# Changes to a nanobody modelled against a PadR-family regulator

The target was the PadR N-terminal domain-containing transcription regulator from Amycolatopsis, possibly a single domain of the full protein.

Target sequence: MEISQLLKGVLDLAVLAVLREDDGYGYDVLRRLRQAGLDEVGDASVYGTLRRLYKGGLLTSYVVPSEEGPHRKYYSMNELGRRRLAESGNTWRTFAKTMDNLLGEAS

Starting binder, a 121-residue nanobody: QVQLVESGGGLVQAGGSLRLSCAASGFTSGILIMYWYRQAPGKEREWVAAILVRARVIRYADSVKGRFTISRDNAKNTVYLQMNSLKPEDTAVYYCNVVMRVGNPTTGTYWGQGTQVTVSA

Here is the predicted structure of the unmutated complex.
Amino acid sequence: MEISQLLKGVLDLAVLAVLREDDGYGYDVLRRLRQAGLDEVGDASVYGTLRRLYKGGLLTSYVVPSEEGPHRKYYSMNELGRRRLAESGNTWRTFAKTMDNLLGEAS
Amino acid sequence: QVQLVESGGGLVQAGGSLRLSCAASGFTSGILIMYWYRQAPGKEREWVAAILVRARVIRYADSVKGRFTISRDNAKNTVYLQMNSLKPEDTAVYYCNVVMRVGNPTTGTYWGQGTQVTVSA
């Protein structure tokens, strides 16, 4: 099973987890996901996820002026987003433990 | 209610230093950006330095890079602007500005009253 297939089920969770630490703009979020080991995540998927989470009321956005280029749109996880992250994180942890037990607890 | 009060302005000779403070009260954990702006006589207000609080990013206008340092004391809800190697062209009223979350997705912008900085040749 490819990592990209696993990502389809959890990309919202991964983006929220990145934004828990620090706010970020689209490219920054993409970079942080890849640095965490999700190398196959695509630009369009991350931007689409940010847009979906924003429209769903889980993110606030703000625009930052720049002297040299386009203004950047940063995303910040709001309280509803923090709640969703906590709930989905718990669901993931339960699922991961179940799968580890079924697979015989590798490393 | 959000209130911002700047202090630390004054008259200083070229090459000198000043430290501006902006004391913030009445705000909550929704602060997104803290700015310093300035406005010289007859000119438009321009941004000088910014802290993007949740992104942990600091930005400076090119005209002040290497001379000015913005910092924040979370315990006192205070933002500082350390201004070194001051030049007569730095003469302006300096303003503190805060952008904060006031709803979803709504943000609010708040300004201080300003503090005068005058740099003599």

The site centred on the target's strand residues Leu59 to Val64 and Tyr74 to Met77. Around them lay an acidic loop at Asp22 and Asp23, a loop from Pro65 to Glu67, and helical residues including Tyr54 and Arg82. Numbering is sequential along each chain and follows no antibody scheme.

All structures and binding outcomes here came from prediction, and none was measured. Each step modified the baseline, the best design up to that point, and was compared with it.

## 1. CDR2 position 55

The first change put glutamine in place of the binder's Ala55, which rested against the target's Asp23 and Tyr74. Predicted binding was weaker, and the baseline was kept. The variant could not be placed reliably on the target, perhaps because the longer side chain lacked room.

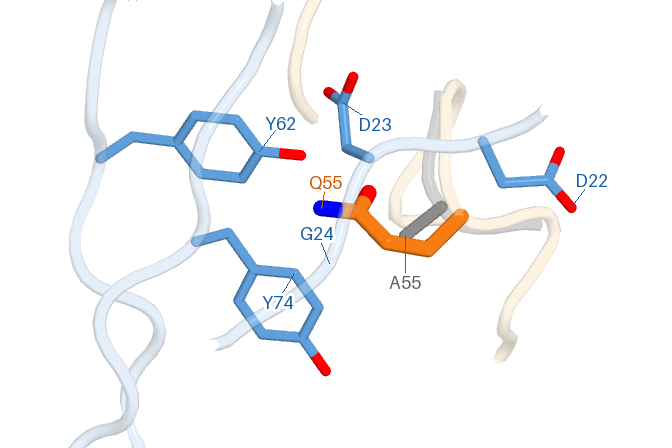
Glutamine in place of Ala55, overlaid on the earlier pose near target Asp23 and Tyr74, with the old side chain gray, the new one orange and target residues blue. Throughout, dashed lines are the polar contacts of just the one model drawn; a bond that most other predictions lack is treated as absent in the text.

## 2. Positions 32, 35 and 52

The binder received tyrosine in place of Leu32, isoleucine in place of Tyr35 and tryptophan in place of Leu52. On the target, Leu32 had touched Tyr62, Tyr35 had touched Pro65, and Leu52 had touched Val64 and Tyr74. The set was inferior by the score and was dropped. No dependable complex emerged. Two new rings may have crowded the strands, but the changes could not be separated.

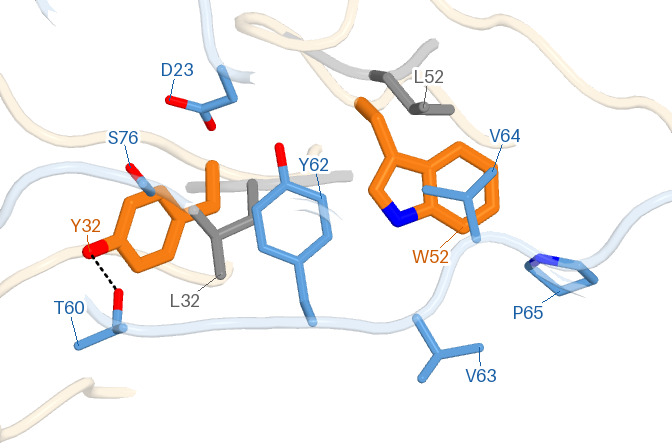
Tryptophan in place of Leu52 and tyrosine in place of Leu32, near target Tyr62 and Val64.

## 3. Positions 52, 54 and 56

CDR2 took methionine in place of Leu52, isoleucine in place of Arg54 and lysine in place of Arg56. Leu52 had lain against target Val64 and Tyr74, while the arginines formed salt bridges to target Asp23 and Asp22, respectively. The combination was predicted to weaken binding and was discarded. Its placement was uncertain. Removing a positive charge beside the acidic loop was one possible cause.

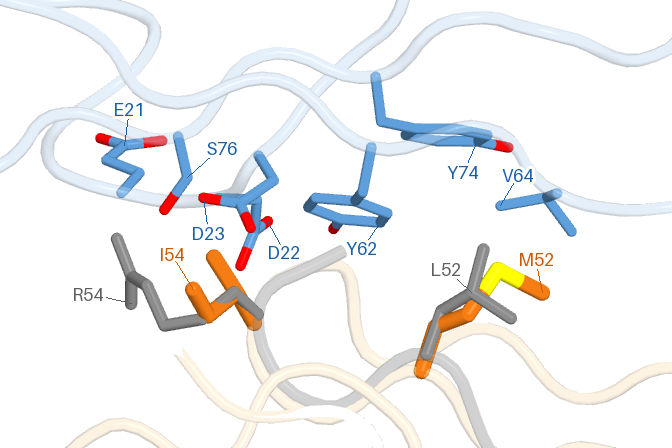
Isoleucine in place of Arg54 and methionine in place of Leu52, overlaid on the earlier pose near target Asp23, Val64 and Tyr74.

## 4. Positions 32, 35 and 55

This step placed arginine, valine and tyrosine in place of the binder's Leu32, Tyr35 and Ala55, respectively. The originals had contacted target Tyr62, Pro65, and the Asp23 and Tyr74 pair. The changes were predicted to be deleterious and were not retained. With no trustworthy arrangement to inspect, added bulk, added charge and the loss of a ring all remained possible explanations.

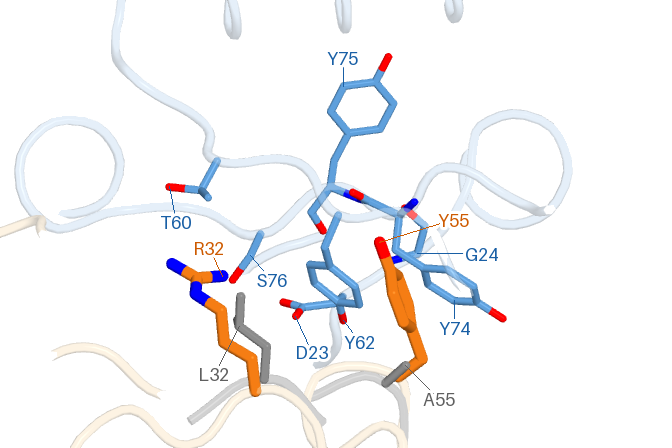
Tyrosine in place of Ala55 and arginine in place of Leu32, overlaid on the earlier pose near target Asp23, Tyr62 and Tyr74.

## 5. CDR1 position 32

Asparagine went in place of the binder's Leu32, a neighbour of target Tyr62. Predicted binding was weaker, so leucine stayed. The variant had no well-defined binding mode. Asparagine is close to leucine in size but polar, suggesting that the target's ring favoured a nonpolar partner.

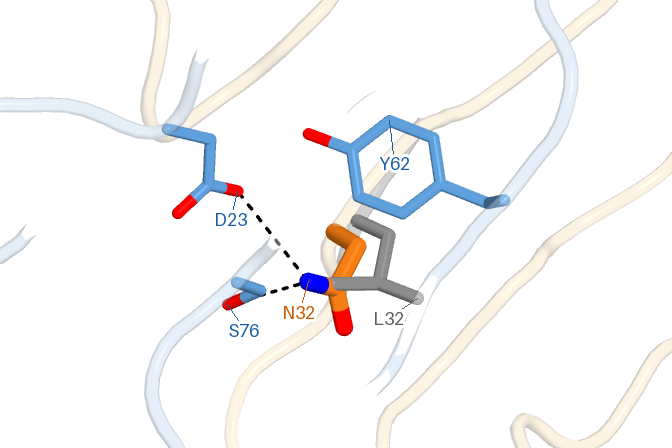
Asparagine in place of Leu32, near target Tyr62 and Ser76.

## 6. CDR2 position 55

Glycine in place of the binder's Ala55 removed the methyl group beside target Asp23 and Tyr74. The change was predicted to strengthen binding and entered the baseline.

Gly55 only grazed target Asp22, but the binder's Ile33, Leu52 and Arg101 gained contacts with target Val64, Tyr62 and Asn78, respectively. Binder Arg56 stopped pressing on target Asp22, and binder Arg59 no longer lay near the like-charged target Arg72. Glycine's small size and backbone freedom probably let the nanobody settle closer to the strands.

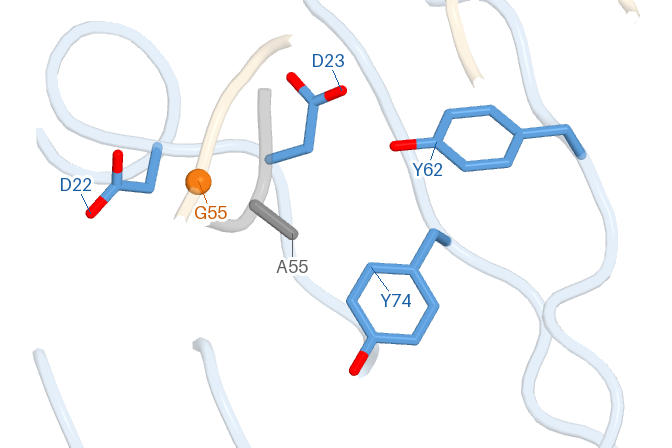
Glycine in place of Ala55, near target Asp22, Asp23 and Tyr74.

## 7. CDR3 position 109

The next variant had tyrosine in place of the binder's Thr109, which made no consistent contact with the target. It was inferior by the score and was set aside. The tyrosine found no steady partner either. Binder Arg101 came near the like-charged target Arg82, but the contacts offered no clear explanation.

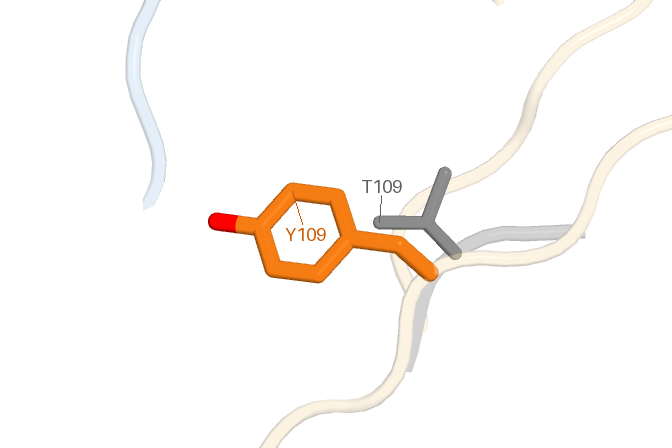
Tyrosine in place of Thr109, with no target residue close enough to be drawn.

## 8. CDR1 position 33

Phenylalanine was introduced in place of the binder's Ile33, which sat against target Tyr62 and Val64. Predicted binding was much weaker, and the change was rejected. No reliable complex was obtained, plausibly because the rigid ring was too large for this space.

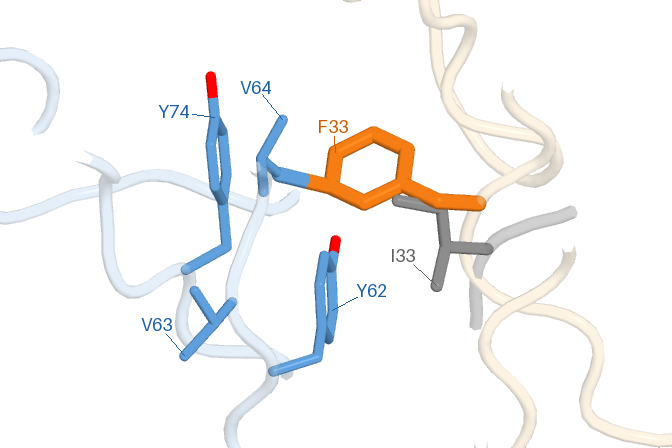
Phenylalanine in place of Ile33, near target Tyr62 and Val64.

## 9. CDR3 position 104

The binder received glycine in place of Asn104, whose side chain hydrogen-bonded to target Asn78. This was predicted to be about neutral, and the baseline stood. The glycine backbone bonded to target Thr60, and binder Arg101 again approached target Arg82. One hydrogen bond may have compensated for the other.

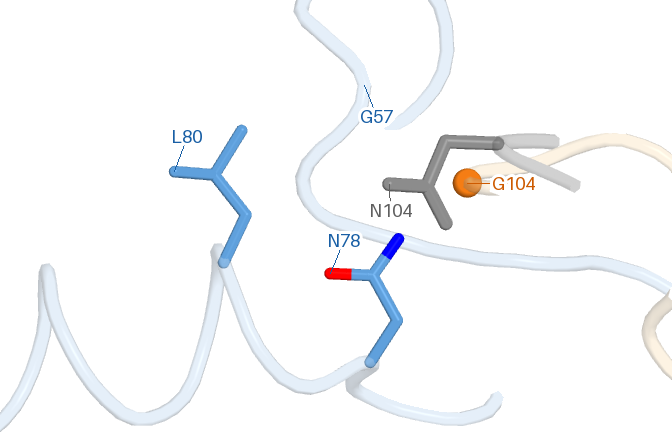
Glycine in place of Asn104, near target Gly57 and Asn78.

## 10. CDR1 position 32

Tyrosine in place of the binder's Leu32, which contacted target Tyr62, was now tested alone. It was predicted to be strongly deleterious and was not adopted. The binder's position became uncertain. Together with the asparagine result, this suggested a need for a nonpolar side chain of moderate size.

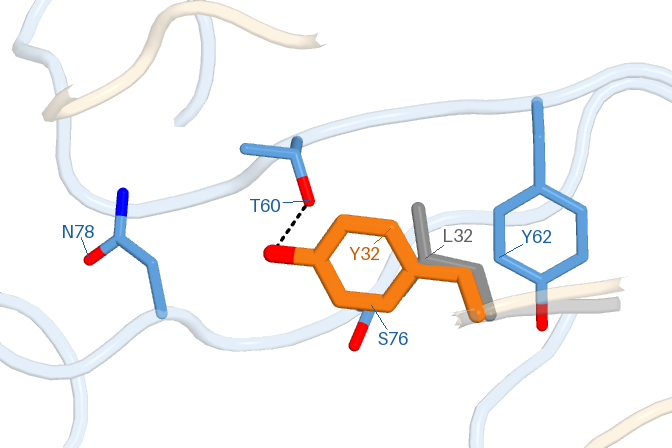
Tyrosine in place of Leu32, near target Thr60, Tyr62 and Ser76.

## 11. Positions 32, 52 and 54

The binder took phenylalanine in place of Leu32, isoleucine in place of Leu52 and tyrosine in place of Arg54. Both leucines had touched target Tyr62, and Leu52 also reached Val64 and Tyr74. Arg54 had bonded to the target's Arg20 backbone and paired with its Asp23. The variant was far inferior by the score and was dropped. It gave no credible placement. A ring at position 32 and the lost charge were both plausible causes, neither isolated here.

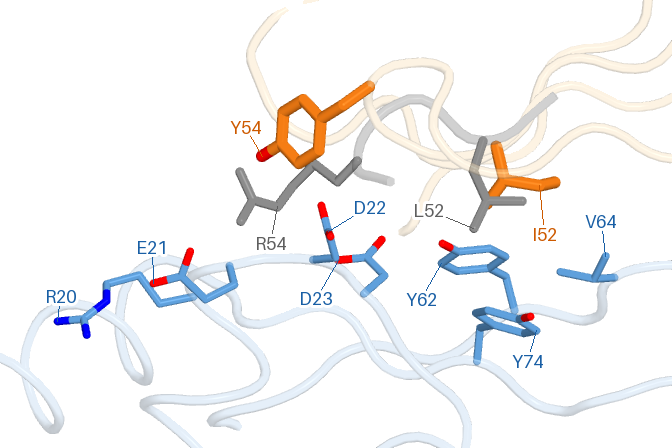
Tyrosine in place of Arg54 and isoleucine in place of Leu52, overlaid on the earlier pose near target Arg20, Asp23 and Tyr74.

## 12. CDR1 position 33

Alanine in place of the binder's Ile33 shortened a side chain that touched target Tyr62 and Val64. Predicted binding was essentially unchanged, and isoleucine remained. Ala33 kept only the Tyr62 contact, while binder Asn104 gained contact with target Gly57, including a hydrogen bond to its backbone. The position apparently tolerated shrinking better than enlargement.

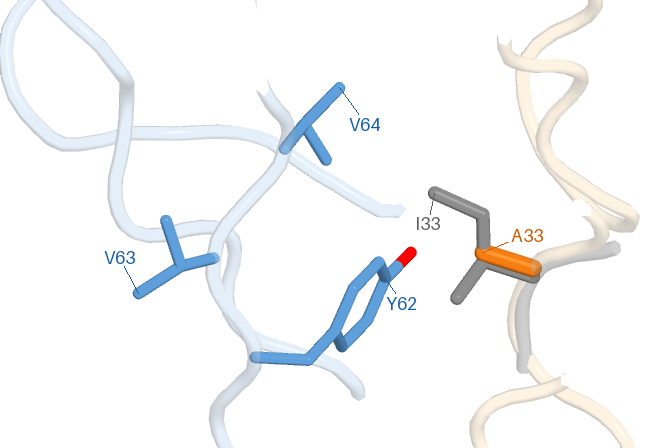
Alanine in place of Ile33, near target Tyr62 and Val64.

## 13. CDR2 position 55

This step put leucine in place of the binder's Gly55, which lightly brushed target Asp22. The change was predicted to weaken binding greatly, so glycine stayed. No convincing complex resulted. As with glutamine, there seemed to be too little room beside the acidic loop.

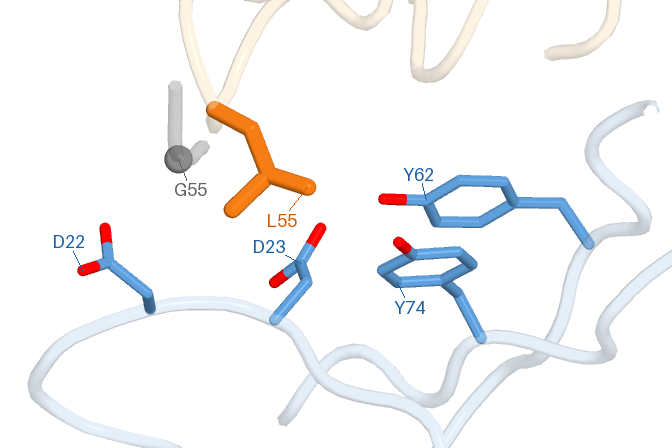
Leucine in place of Gly55, near target Asp22, Asp23 and Tyr74.

## 14. CDR2 position 52

Threonine went in place of the binder's Leu52, which spanned target Tyr62, Val64 and Tyr74. The change was predicted to be roughly neutral and was not carried forward.

Thr52 touched only Tyr62. Binder Arg54 switched its salt bridge from target Asp23 to Asp22, while binder Arg101 lost its bond to target Thr60 and neared Arg82. Leucine's wider reach thus appeared dispensable, perhaps because the loop could readjust.

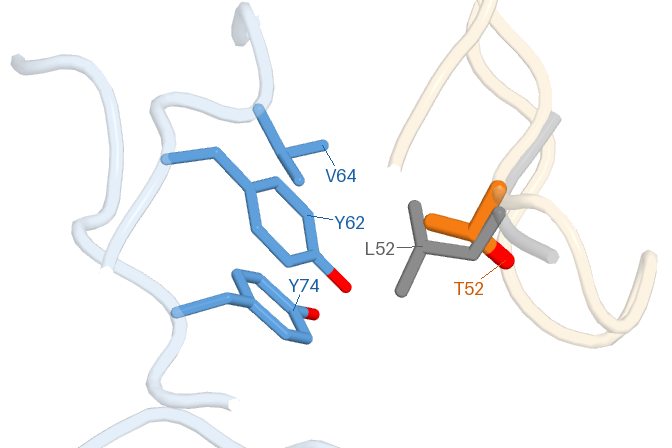
Threonine in place of Leu52, near target Tyr62, Val64 and Tyr74.

## 15. Positions 35, 52 and 101

The binder received arginine in place of Tyr35, isoleucine in place of Leu52 and glycine in place of Arg101. On the target, Tyr35 had bonded to the Val63 backbone and touched Pro65, and Leu52 had covered Tyr62, Val64 and Tyr74. Arg101 had bonded to target Thr60 and Ser76 and touched Asn78. Predicted binding was far weaker, and the set was discarded. The complex was poorly defined, possibly because two hydrogen-bonding anchors were replaced at once.

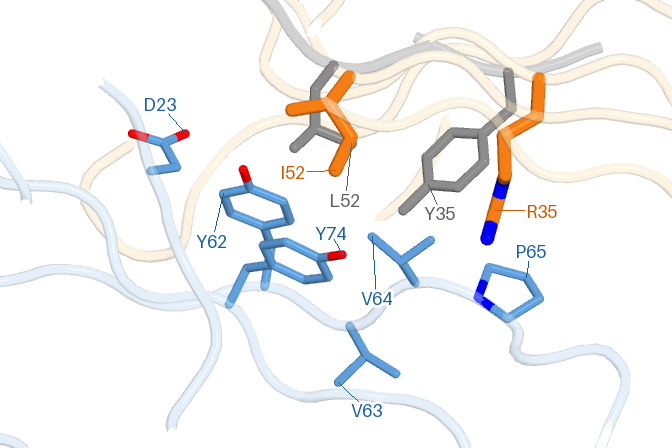
Isoleucine in place of Leu52 and arginine in place of Tyr35, near target Tyr62, Val63 and Pro65.

## 16. Positions 33, 99 and 105

This variant carried phenylalanine in place of Ile33, isoleucine in place of Val99 and asparagine in place of Pro105. Binder Ile33 had touched target Tyr62 and Val64, Val99 had skimmed Tyr62, and Pro105 had rested on target Tyr54. The set was predicted to be highly deleterious and was rejected. No reliable placement was found. Phenylalanine alone had behaved similarly, so little could be inferred about the other changes.

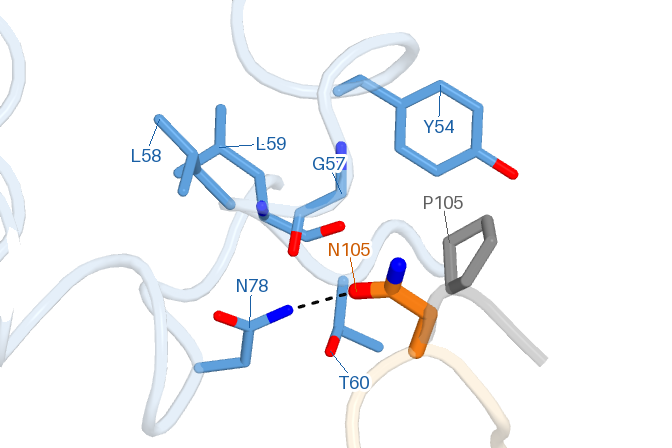
Asparagine in place of Pro105, near target Tyr54 and Gly57.

## 17. Positions 33, 106 and 109

The binder took alanine in place of Ile33, aspartate in place of Thr106 and tyrosine in place of Thr109. Ile33 had contacted target Tyr62 and Val64, whereas neither threonine had a steady partner. Predicted binding was much stronger, and all three changes entered the baseline.

Ala33 kept the Tyr62 contact, Asp106 lightly touched target Thr60, and Tyr109 hydrogen-bonded to the target's Val63 backbone. Binder Gly55 and Asp62 gained backbone hydrogen bonds with target Asp22 and Glu67, respectively, and binder Val99 packed against target Tyr62.

Individually, the alanine had been neutral and the tyrosine deleterious in the predictions, and the aspartate was never tested alone. The changes may have cooperated to bring CDR3 against the strand, but none could be credited separately.

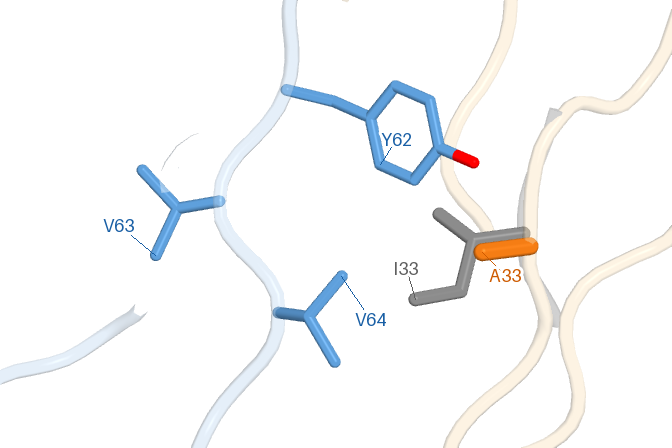
Alanine in place of Ile33, near target Tyr62, Val63 and Val64.

## Final design

The best design came from step 17 and differed from the start by Ala33, Gly55, Asp106 and Tyr109. It was far superior by the score, although confidence in its modelled interface was only moderate.

Final sequence: QVQLVESGGGLVQAGGSLRLSCAASGFTSGILAMYWYRQAPGKEREWVAAILVRGRVIRYADSVKGRFTISRDNAKNTVYLQMNSLKPEDTAVYYCNVVMRVGNPDTGYYWGQGTQVTVSA

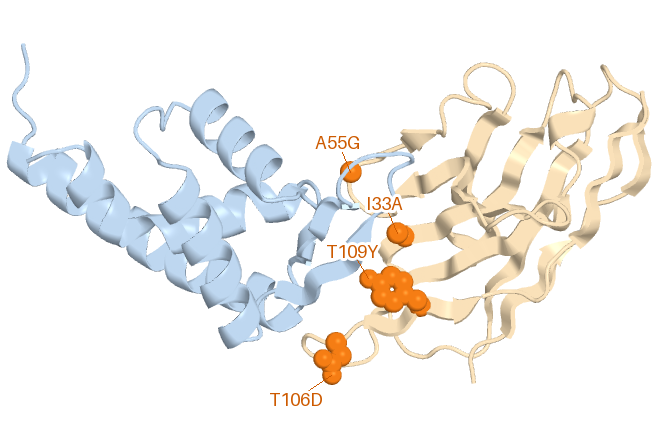
The final complex, with the target pale blue, the binder pale orange and side chains that differ from the start as orange spheres.

## What the predictions favoured

The predictions favoured compact, nonpolar side chains around target Tyr62, supplied by the binder's Leu32, Ala33, Leu52 and Val99. Position 33 accepted isoleucine or alanine, and position 52 tolerated threonine. Beside the target's acidic loop, glycine was preferred at binder position 55, with binder Arg54 providing a positive partner for Asp23.

Around this core, binder Tyr35 and Tyr109 bonded to the target's Val63 backbone, and binder Tyr35, Tyr37 and Trp47 lay against target Pro65. In CDR3, Arg101 bonded to target Ser76 and Met77, Thr107 to the Ser61 backbone, and Pro105 met target Tyr54. These roles rested mainly on modelled contacts, and Tyr109 was favoured only alongside Ala33 and Asp106.

The clearest choices to avoid, by the predictions, were asparagine or tyrosine at binder position 32, phenylalanine at 33, and larger side chains such as glutamine or leucine at 55.